# Reading a Minibinder Interface, Side Chain by Side Chain

Let's begin with a phenylalanine. It sits on a helix of our target, offering its ring to the binding site, near a strand that alternates hydrophobic residues with several arginines. The target is a pyrroline-5-carboxylate reductase catalytic N-terminal domain-containing protein, possibly just one domain of it, and our binder has 71 residues.

Here is the target: MRIGILGTGAMTEALGRRLARAGHDVVVGSRDPERARGLARAIGALDGTDHRGAAASDAVIVAVQDAVALELVRSLAAELEGRGLIDIGNPIDPPHFESRYGAGPSLAERMAEAAPGARVVKAFNTVYAELLADDADERVQVLLASDDDPAKELVAGLVTEIGCEPFDVGPLRTSRHLERLAGFEVDLVERGYARATAVRIVDRRG

And here is the starting binder: NPARRMTMTLGRVRAIQTGDRVRAYPLDDNDELEEIGIEFSAETFADLPDAQRRDAIRRILREARVLMLGQ

Here is the predicted structure of the unmutated complex.
Amino acid sequence: MRIGILGTGAMTEALGRRLARAGHDVVVGSRDPERARGLARAIGALDGTDHRGAAASDAVIVAVQDAVALELVRSLAAELEGRGLIDIGNPIDPPHFESRYGAGPSLAERMAEAAPGARVVKAFNTVYAELLADDADERVQVLLASDDDPAKELVAGLVTEIGCEPFDVGPLRTSRHLERLAGFEVDLVERGYARATAVRIVDRRG
Amino acid sequence: NPARRMTMTLGRVRAIQTGDRVRAYPLDDNDELEEIGIEFSAETFADLPDAQRRDAIRRILREARVLMLGQ
């Protein structure tokens, strides 16, 4: 399928490379289309364009910095109508990496409000890009939250195709917990208490 | 006491290492493994002193329980 990835950071490189190798037409979006095109060539993606060009895709991954992600999604609401929108972001700020939104709606929930025609899925927000590198030896569990069951199933398929384990954690509101979990992981890593590694949920019932 | 609030909801924890992987589970009132646990590399928390390592594991288990049980 055609997959737009908005942003040119480490997660775009890691996800884009794996999705392209799985046979998807990846289009990288940036405010600087030449930077997007350069990255696209490096990872085997189809092309690099501006954000609007990349958003004209079957599914769109939002991989820009969290501070600008919400406004970007709002500006692309028309392009996102009926399309999958994958939020990988974490609204967490130093020094303690607590949620910018406190106990309120998540970044993912705010994206659903900003682009109401988009089929929002929270995914990959707890995953460091280095765990998706070619030489990574750990199996990554990707936690999925969405109110749109077909979109969640589509994203679970993408997760499987790139060699990761999809794990459904329920409705979009559980993304509030996913963002807090990511904040705790980042806090531990930034303070030297942990290495960037995969932590998997295990359910002994099956 | 704020520390009690963070740890009391999960009970005691047992960690089981097999090779370089660790599985950690809360214990119920009968000292049996609860159903929801976490698995990680033995290296994940290797640089933490024992007390801080146990606290980090308990906090992650609490978040895992919230995700799986919707609370």
């Amino acid at each position: 399928m055609r997959i737009g990835i908005l942003g040119t950071g480490a997660m775009t490189e890691a996800l884009g490379r794996r999705l392209a190798r799985a046979g998807h037409d990846v289009v990288v979006g940036s405010r600087d289309p030449e930077r997007a095109r350069g990255l696209a060539r490096a990872i085997g993606a189809l092309d690099g364009t501006d954000h609007r060009g990349a958003a004209a895709s079957d599914a769109v991954i939002v991989a820009v910095q969290d501070a600008v992600a919400l406004e970007l999604v709002r500006s692309l609401a028309a392009e996102l109508e009926g399309r999958g929108l994958i939020d990988i972001g974490n609204p967490i700020d130093p020094p303690h990496f607590e949620s910018r939104y406190g106990a309120g709606p998540s970044l993912a929930e705010r994206m659903a409000e900003a682009a109401p025609g988009a089929r929002v899925v929270k995914a990959f927000n707890t995953v460091y890009a280095e765990l998706l590198a070619d030489d990574a030896d750990e199996r990554v569990q990707v936690l999925l939250a969405s109110d749109d069951d077909p979109a969640k199933e589509l994203v679970a398929g993408l997760v499987t195709e790139i060699g990761c384990e999809p794990f459904d954690v329920g409705p979009l509101r559980t993304s509030r917990h996913l963002e807090r979990l990511a904040g705790f992981e980042v806090d531990l890593v930034e303070r030297g208490y942990a290495r960037a590694t995969a932590v998997r949920i295990v359910d002994r019932r099956g | 006491n704020p520390a009690r609030r963070m740890t009391m909801t999960l009970g005691r924890v047992r960690a089981i290492q097999t090779g370089d992987r660790v599985r950690a589970y809360p214990l119920d009132d009968n000292d049996e493994l609860e159903e929801i646990g976490i698995e990680f590399s033995a290296e994940t928390f290797a640089d933490l002193p024992d007390a801080q390592r146990r606290d980090a594991i308990r906090r992650i288990l609490r978040e895992a329980r919230v995700l799986m049980l919707g609370q």

Every structure and binding effect we discuss is a computed estimate that only experiments could confirm. At each step we change the binder and compare the variant with the incumbent, the best design so far.

At the outset, the binder's fourth strand pairs with the target's end segment through backbone hydrogen bonds to Arg200, Val202 and Arg204. The binder's helix rests against that phenylalanine, target Phe184.

## 1. Gly37Tyr and Leu67Thr

We start with Gly37Tyr in the fourth strand and Leu67Thr in the helix, and predicted binding is weaker. Tyr37 keeps glycine's backbone bond to target Val202 and adds side-chain contact there. But Leu67 nestles against target Val169, His177 and Leu178, whereas the smaller, polar threonine finds no lasting partner, and the binder shifts. Lost hydrophobic contact is a plausible cause, though we cannot separate the changes. The starting design stays.

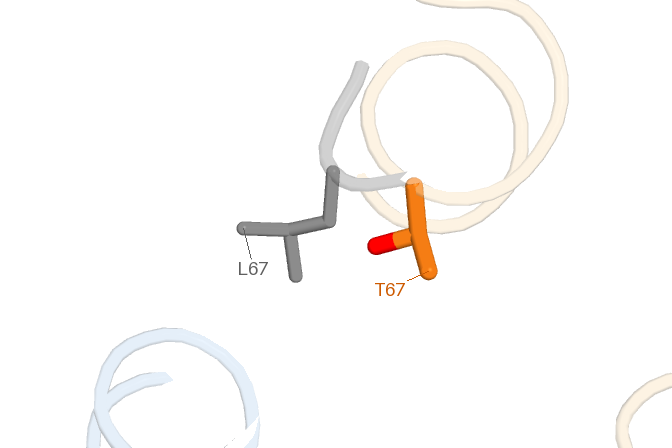
Leu67Thr, with the old binder laid onto the new pose, the old side chain gray and the new one orange; target residues, blue in close-ups, are too distant to appear here. In every panel, a dashed line is a polar contact in that particular model; only those that persist from model to model count as bonds in the text.

## 2. Leu33Gln

The loop change Leu33Gln ranks lower, so we leave it behind. Leucine lies against target Arg204 and makes a backbone hydrogen bond with it, while glutamine only grazes it. An arginine has a greasy stem beneath its charge, which may suit leucine better than a polar amide, although the contacts alone do not establish the cause.

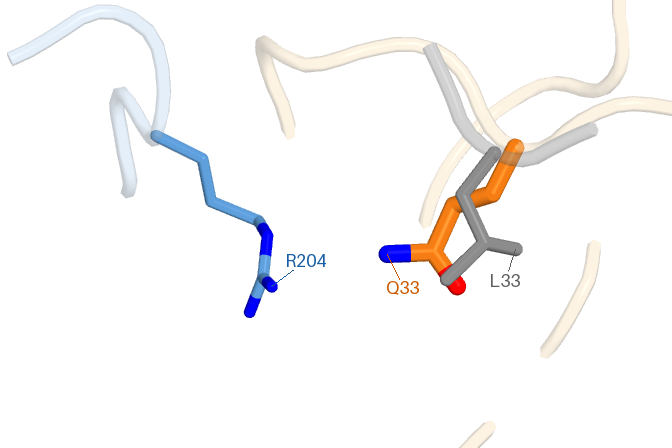
Leu33Gln beside target Arg204.

## 3. Gly37Ala and Glu39Asp

With Gly37Ala and Glu39Asp, both in the fourth strand, computed binding goes down. Their backbone bonds to target Val202 and Arg200 survive. Aspartate, however, is a carbon shorter than glutamate and loses the salt bridge to Arg200, and binder Leu33 loses its hydrogen bond to target Arg204. Either loss, or alanine's added methyl, could contribute. Neither change is kept.

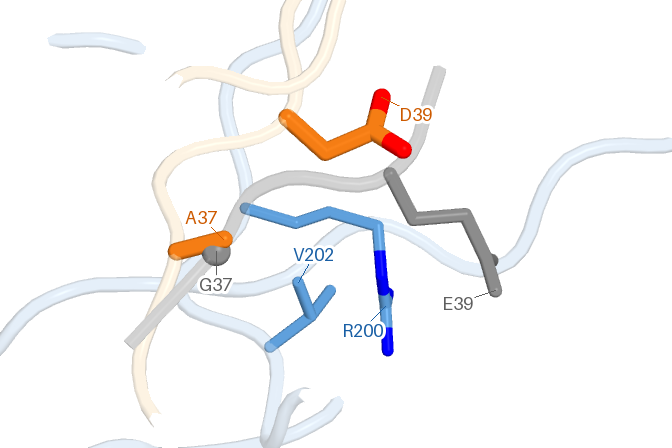
Glu39Asp and Gly37Ala with target Arg200 and Val202.

## 4. Phe40Asp

Next along the strand comes Phe40Asp, and the predicted effect is strongly negative. The incumbent's ring rests on target Val199; with aspartate, the binder cannot be placed reliably at all. Presumably a small, charged group is a poor substitute on a hydrophobic surface, where it must shed water. Phenylalanine stays.

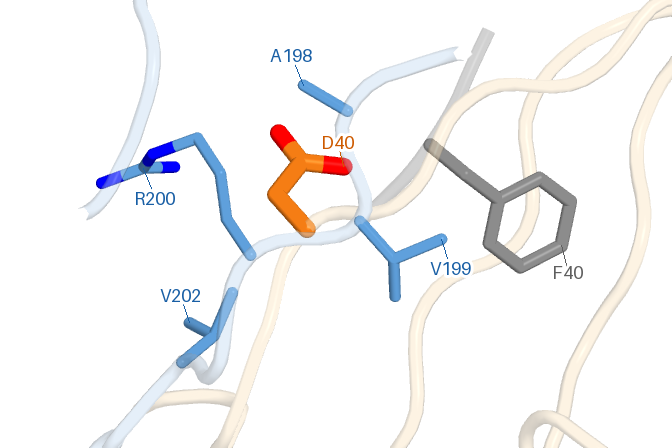
Phe40Asp, with the variant laid onto the earlier design's pose, near target Ala198, Val199, Arg200 and Val202.

## 5. Glu43Val

Glu43Val, at the end of that strand, ranks far higher and becomes the incumbent. Locally there is little to explain it: glutamate brushes target Arg195, and valine brushes Arg195 and Ala196.

But the whole binder shifts. Its Ile38 and Phe40 now reach target Leu181, and its Glu39 meets target Val202 while giving up the salt bridge to Arg200. Binder Arg23 no longer crowds that same positive charge, and binder Thr44 loses its backbone bond to target Arg195. Valine favors strand geometry, so it may help the strand seat better.

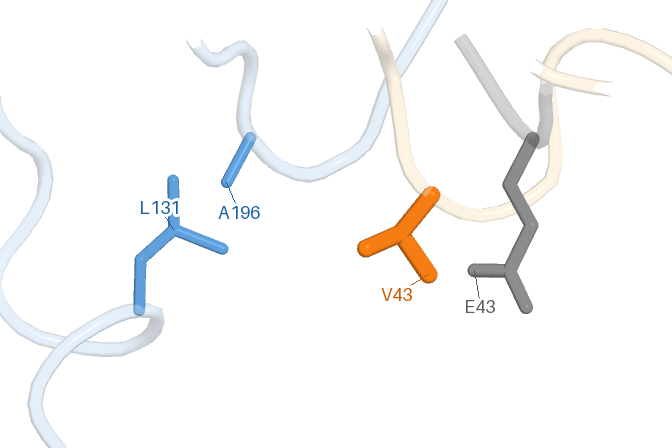
Glu43Val, with the old binder laid onto the new pose, near target Leu131 and Ala196.

## 6. Glu35Pro and Thr44Gly

Now take Glu35Pro and Thr44Gly, in the loops flanking the strand: computed binding goes up, and both carry forward. Proline gives up a salt bridge to target Arg205 but still leans on it and keeps the backbone bond to target Arg204. Glycine skims target Arg195, where threonine has no persistent contact.

Nearby, binder Val43 gains a backbone bond to target Arg195 and contact with Ala196, and binder Glu39 regains its salt bridge. Perhaps proline steadies one end of the strand while glycine frees the other, but neither is tested alone.

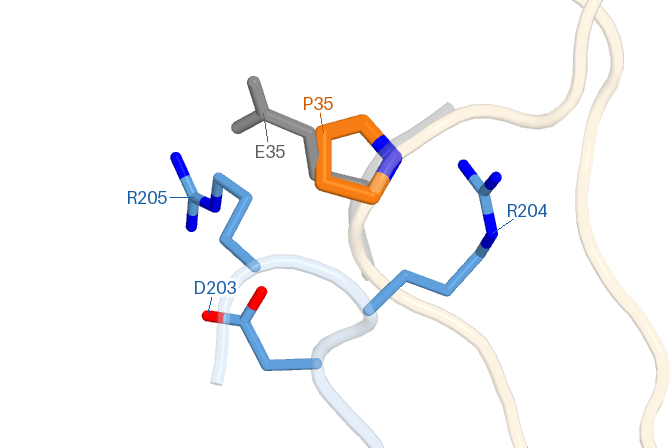
Glu35Pro alongside target Asp203, Arg204 and Arg205.

## 7. Ser41Leu and Ala42Leu

For the strand changes Ser41Leu and Ala42Leu, the predicted effect is positive. Leu41 preserves serine's backbone bond to target Ala198 and reaches target Leu131 and Glu138. Leu42 settles against target Ala194 and Thr197, which alanine hardly reaches, and binder Arg59 picks up target Leu188. Neighboring strand residues point opposite ways, so the pair probably fills space on both faces. Both join the incumbent.

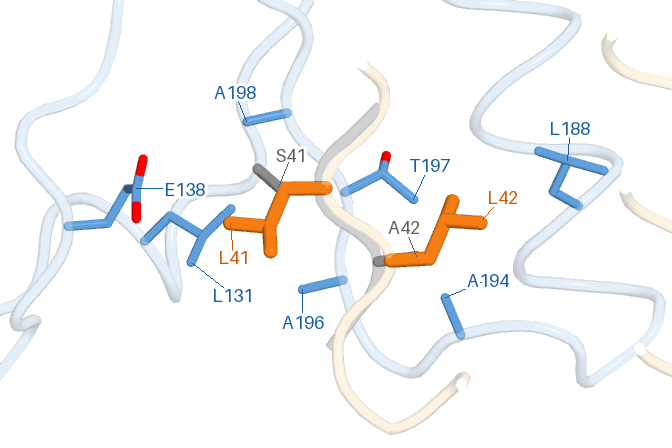
Ser41Leu and Ala42Leu among target Leu131, Glu138, Leu188, Ala194, Thr197 and Ala198.

## 8. Phe40Arg

Phe40Arg makes predicted binding much weaker and is dropped. By now the ring sits among target Leu181, Phe184 and Val199. Arginine instead forms a salt bridge with target Glu190, with the binder in a different pose. Recall the aspartate: this hydrophobic patch appears to reject either charge, even when a salt bridge is available elsewhere.

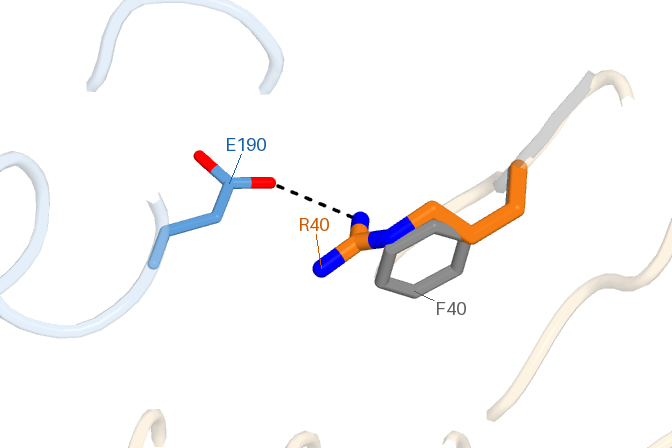
Phe40Arg and target Glu190, with the old binder laid onto the new pose.

## 9. Thr18Glu and Tyr25Phe

Thr18Glu in the second strand and Tyr25Phe in the third leave the ranking about the same. Neither residue at position 18 engages the target consistently. Phe25 covers target Val202 and Arg204 just as tyrosine does, suggesting that the hydroxyl adds little. The incumbent holds.

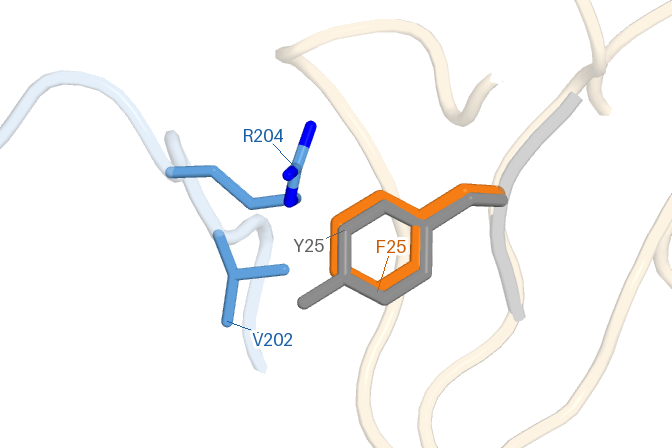
Tyr25Phe against target Val202 and Arg204.

## 10. Gln52His

In the helix, Gln52His has an essentially neutral predicted effect. Glutamine and histidine both lie against target Tyr193. Each offers a flat, polar group, and the tyrosine ring seems to accept either. We keep glutamine.

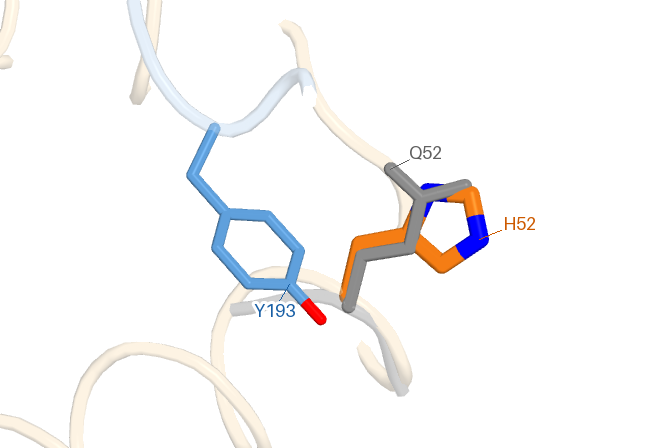
Gln52His next to target Tyr193.

## 11. Tyr25His and Leu33Trp

Pair Tyr25His with Leu33Trp, and computed binding hardly moves, so neither is adopted. His25 keeps target Val202 but lets go of Arg204, and Trp33 loses leucine's hold on that arginine too. Binder Arg23 comes close to its like charge, while binder Ile36 gains contact with target Arg205.

These contacts do not readily explain a tie. They also caution us about step 2: losing leucine's contacts need not carry a penalty by itself.

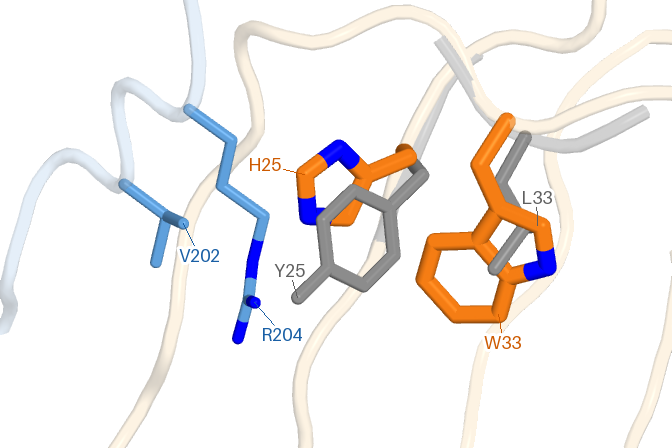
Tyr25His and Leu33Trp with target Val202 and Arg204.

## 12. Arg4Lys

Arg4Lys, in a loop near the binder's start, ranks level with the incumbent. The positive charge is conserved and neither side chain has a regular partner on the target. Binder Val43 gains contact with target Arg195, to no evident benefit, and arginine remains.

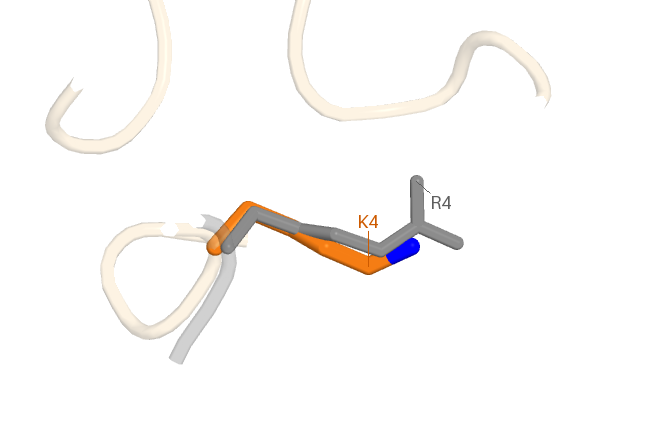
Arg4Lys, with no target residue near enough to draw.

## 13. Leu41His and Gly44Tyr

With Leu41His and Gly44Tyr, predicted binding is about as strong as before. Histidine retains the backbone bond to target Ala198 but loses Leu131 and Glu138. Meanwhile, Tyr44 lies along target Arg195 and hydrogen-bonds to it, going well beyond glycine's light touch, and binder Val43 gains target Leu131 and Arg195. Gains and losses may cancel. The incumbent is unchanged.

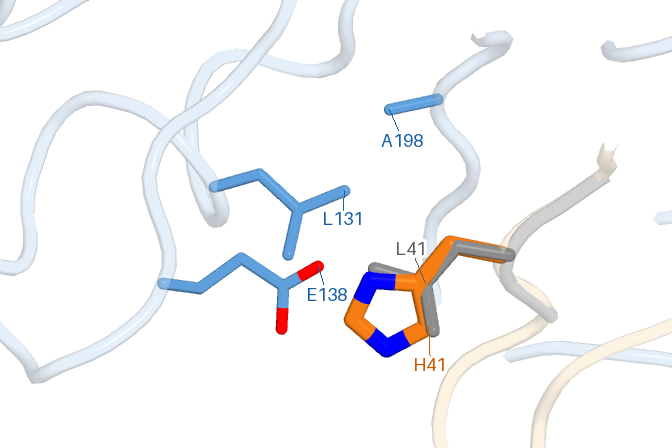
Leu41His near target Leu131, Glu138 and Ala198.

## 14. Thr18Asp and Tyr25Phe

Thr18Asp with Tyr25Phe makes no appreciable difference to the ranking and is set aside. Position 18 still has no stable contact, and the ring at 25 still meets target Val202 and Arg204. As in step 9, an acid away from the interface appears harmless.

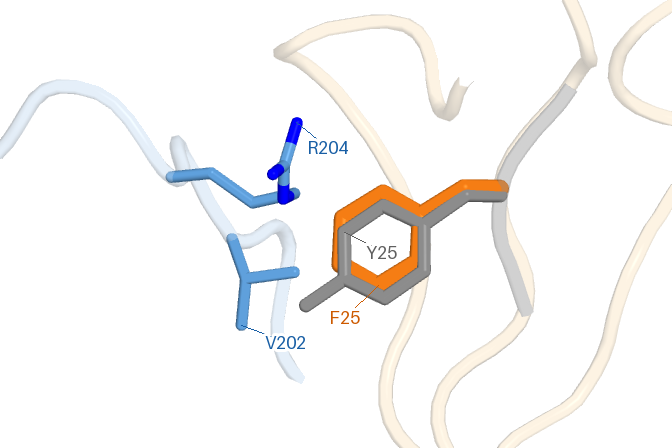
Tyr25Phe beside target Val202 and Arg204.

## 15. Phe40Arg and Gly44Tyr

Combine Phe40Arg with Gly44Tyr, and computed binding goes down sharply. No dependable arrangement emerges, so we cannot say what replaces the ring's contacts with target Leu181, Phe184 and Val199, or glycine's brush with Arg195. Arginine is the likelier cause, since it does comparable damage alone, whereas Tyr44 appears in a neutral pair. We keep neither.

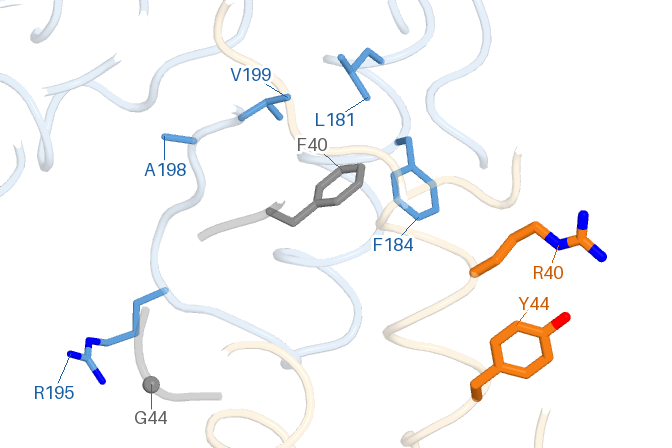
Phe40Arg and Gly44Tyr, with the variant laid onto the earlier design's pose, among target Leu181, Phe184, Arg195, Ala198 and Val199.

## 16. Tyr25Phe and Asp55Glu

The predicted effect of Tyr25Phe plus the helix change Asp55Glu is negligible. Position 25 keeps its usual partners. Glu55 still touches target Tyr193 but lacks aspartate's hydrogen bond, and binder Gln52 slips off that ring. The hydrogen bond therefore looks dispensable here. We stay with the incumbent.

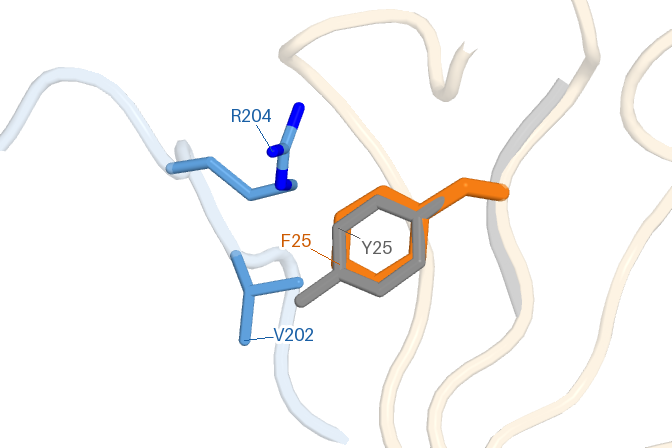
Tyr25Phe with target Val202 and Arg204.

## 17. Glu34Gln and Glu63Leu

Glu34Gln in a loop and Glu63Leu in the helix rank roughly even with the incumbent, which stays. Position 34 only skims target Arg204 either way. Leu63 gives up the salt bridge to target Arg180 but remains against Phe184, and binder Arg59 loses target Leu188. Either the salt bridge is worth little, or a greasier neighbor for the ring compensates.

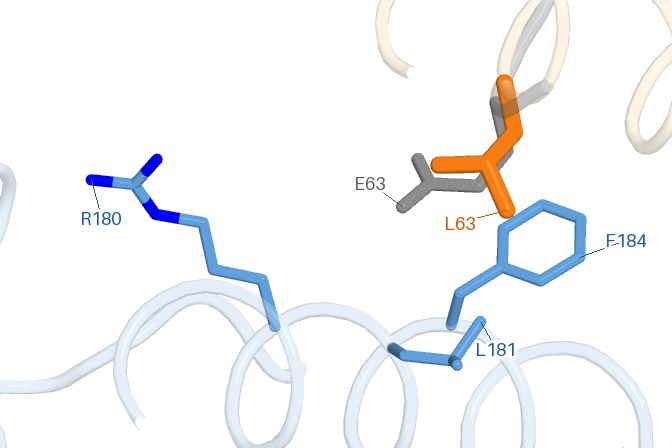
Glu63Leu facing target Arg180, Leu181 and Phe184.

## 18. Phe40Tyr and Ala56Lys

For Phe40Tyr in the strand and Ala56Lys in the helix, predicted binding is weaker, and both are discarded. Tyrosine keeps target Phe184 but loses Leu181 and Val199, perhaps because its hydroxyl suits the patch poorly. Lysine, like alanine, contacts target Tyr193, and adds a hydrogen bond to the backbone of target Arg191.

Around them, binder Leu48 and Gln52 leave target Tyr193 and binder Asp55 loses its hydrogen bond there. Binder Ile60 gains that ring, and binder Arg59 forms a salt bridge with target Asp187. Either change could be responsible for the decline.

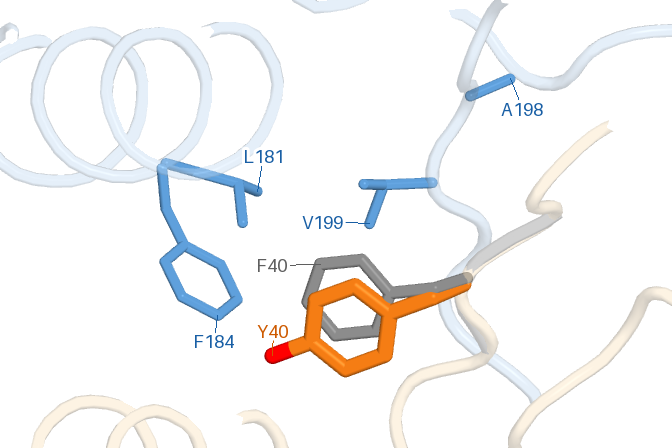
Phe40Tyr among target Leu181, Phe184, Ala198 and Val199.

## What this target wants

The best design overall is the incumbent from step 7. It carries Glu35Pro, Ser41Leu, Ala42Leu, Glu43Val and Thr44Gly, ranks far higher than the start, and has a confidently predicted interface.

Here is its sequence: NPARRMTMTLGRVRAIQTGDRVRAYPLDDNDELEPIGIEFLLVGFADLPDAQRRDAIRRILREARVLMLGQ

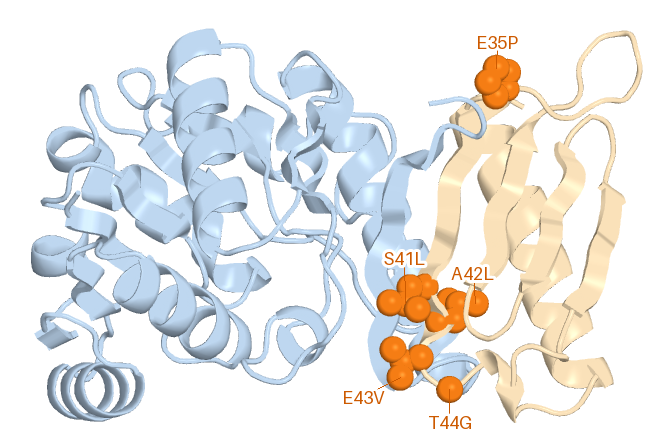
The whole final complex, with the target pale blue, the binder pale orange and the side chains that differ from the start as orange spheres.

So what should we take away? The predictions favor a binder whose positions 35 to 43 pair, backbone to backbone, with the target from Arg204 back to Arg195. They favor phenylalanine at binder position 40, against target Leu181, Phe184 and Val199, with binder Ile38 alongside. Valine in place of glutamate at 43 gives the clearest single gain. Leucines at 41 and 42 help as a pair, as do proline at 35 and glycine at 44.

The binder's helix supplies the other surface. Its Arg59, Ile60 and Glu63 cover target Phe184, its Leu67 meets target Leu181, and its earlier turns and the preceding loop surround target Tyr193. The predictions leave latitude at binder positions 4 and 18, off the interface, and tolerate the substitutions tried at 25, 52, 55 and 63.

They disfavor glutamine at 33 and, on the less certain evidence of paired changes, enlarging Gly37 or Ala56, shortening Glu39, making Leu67 polar or adding a hydroxyl to Phe40. Above all, they favor keeping charge out of position 40, where the target offers a hydrophobic patch.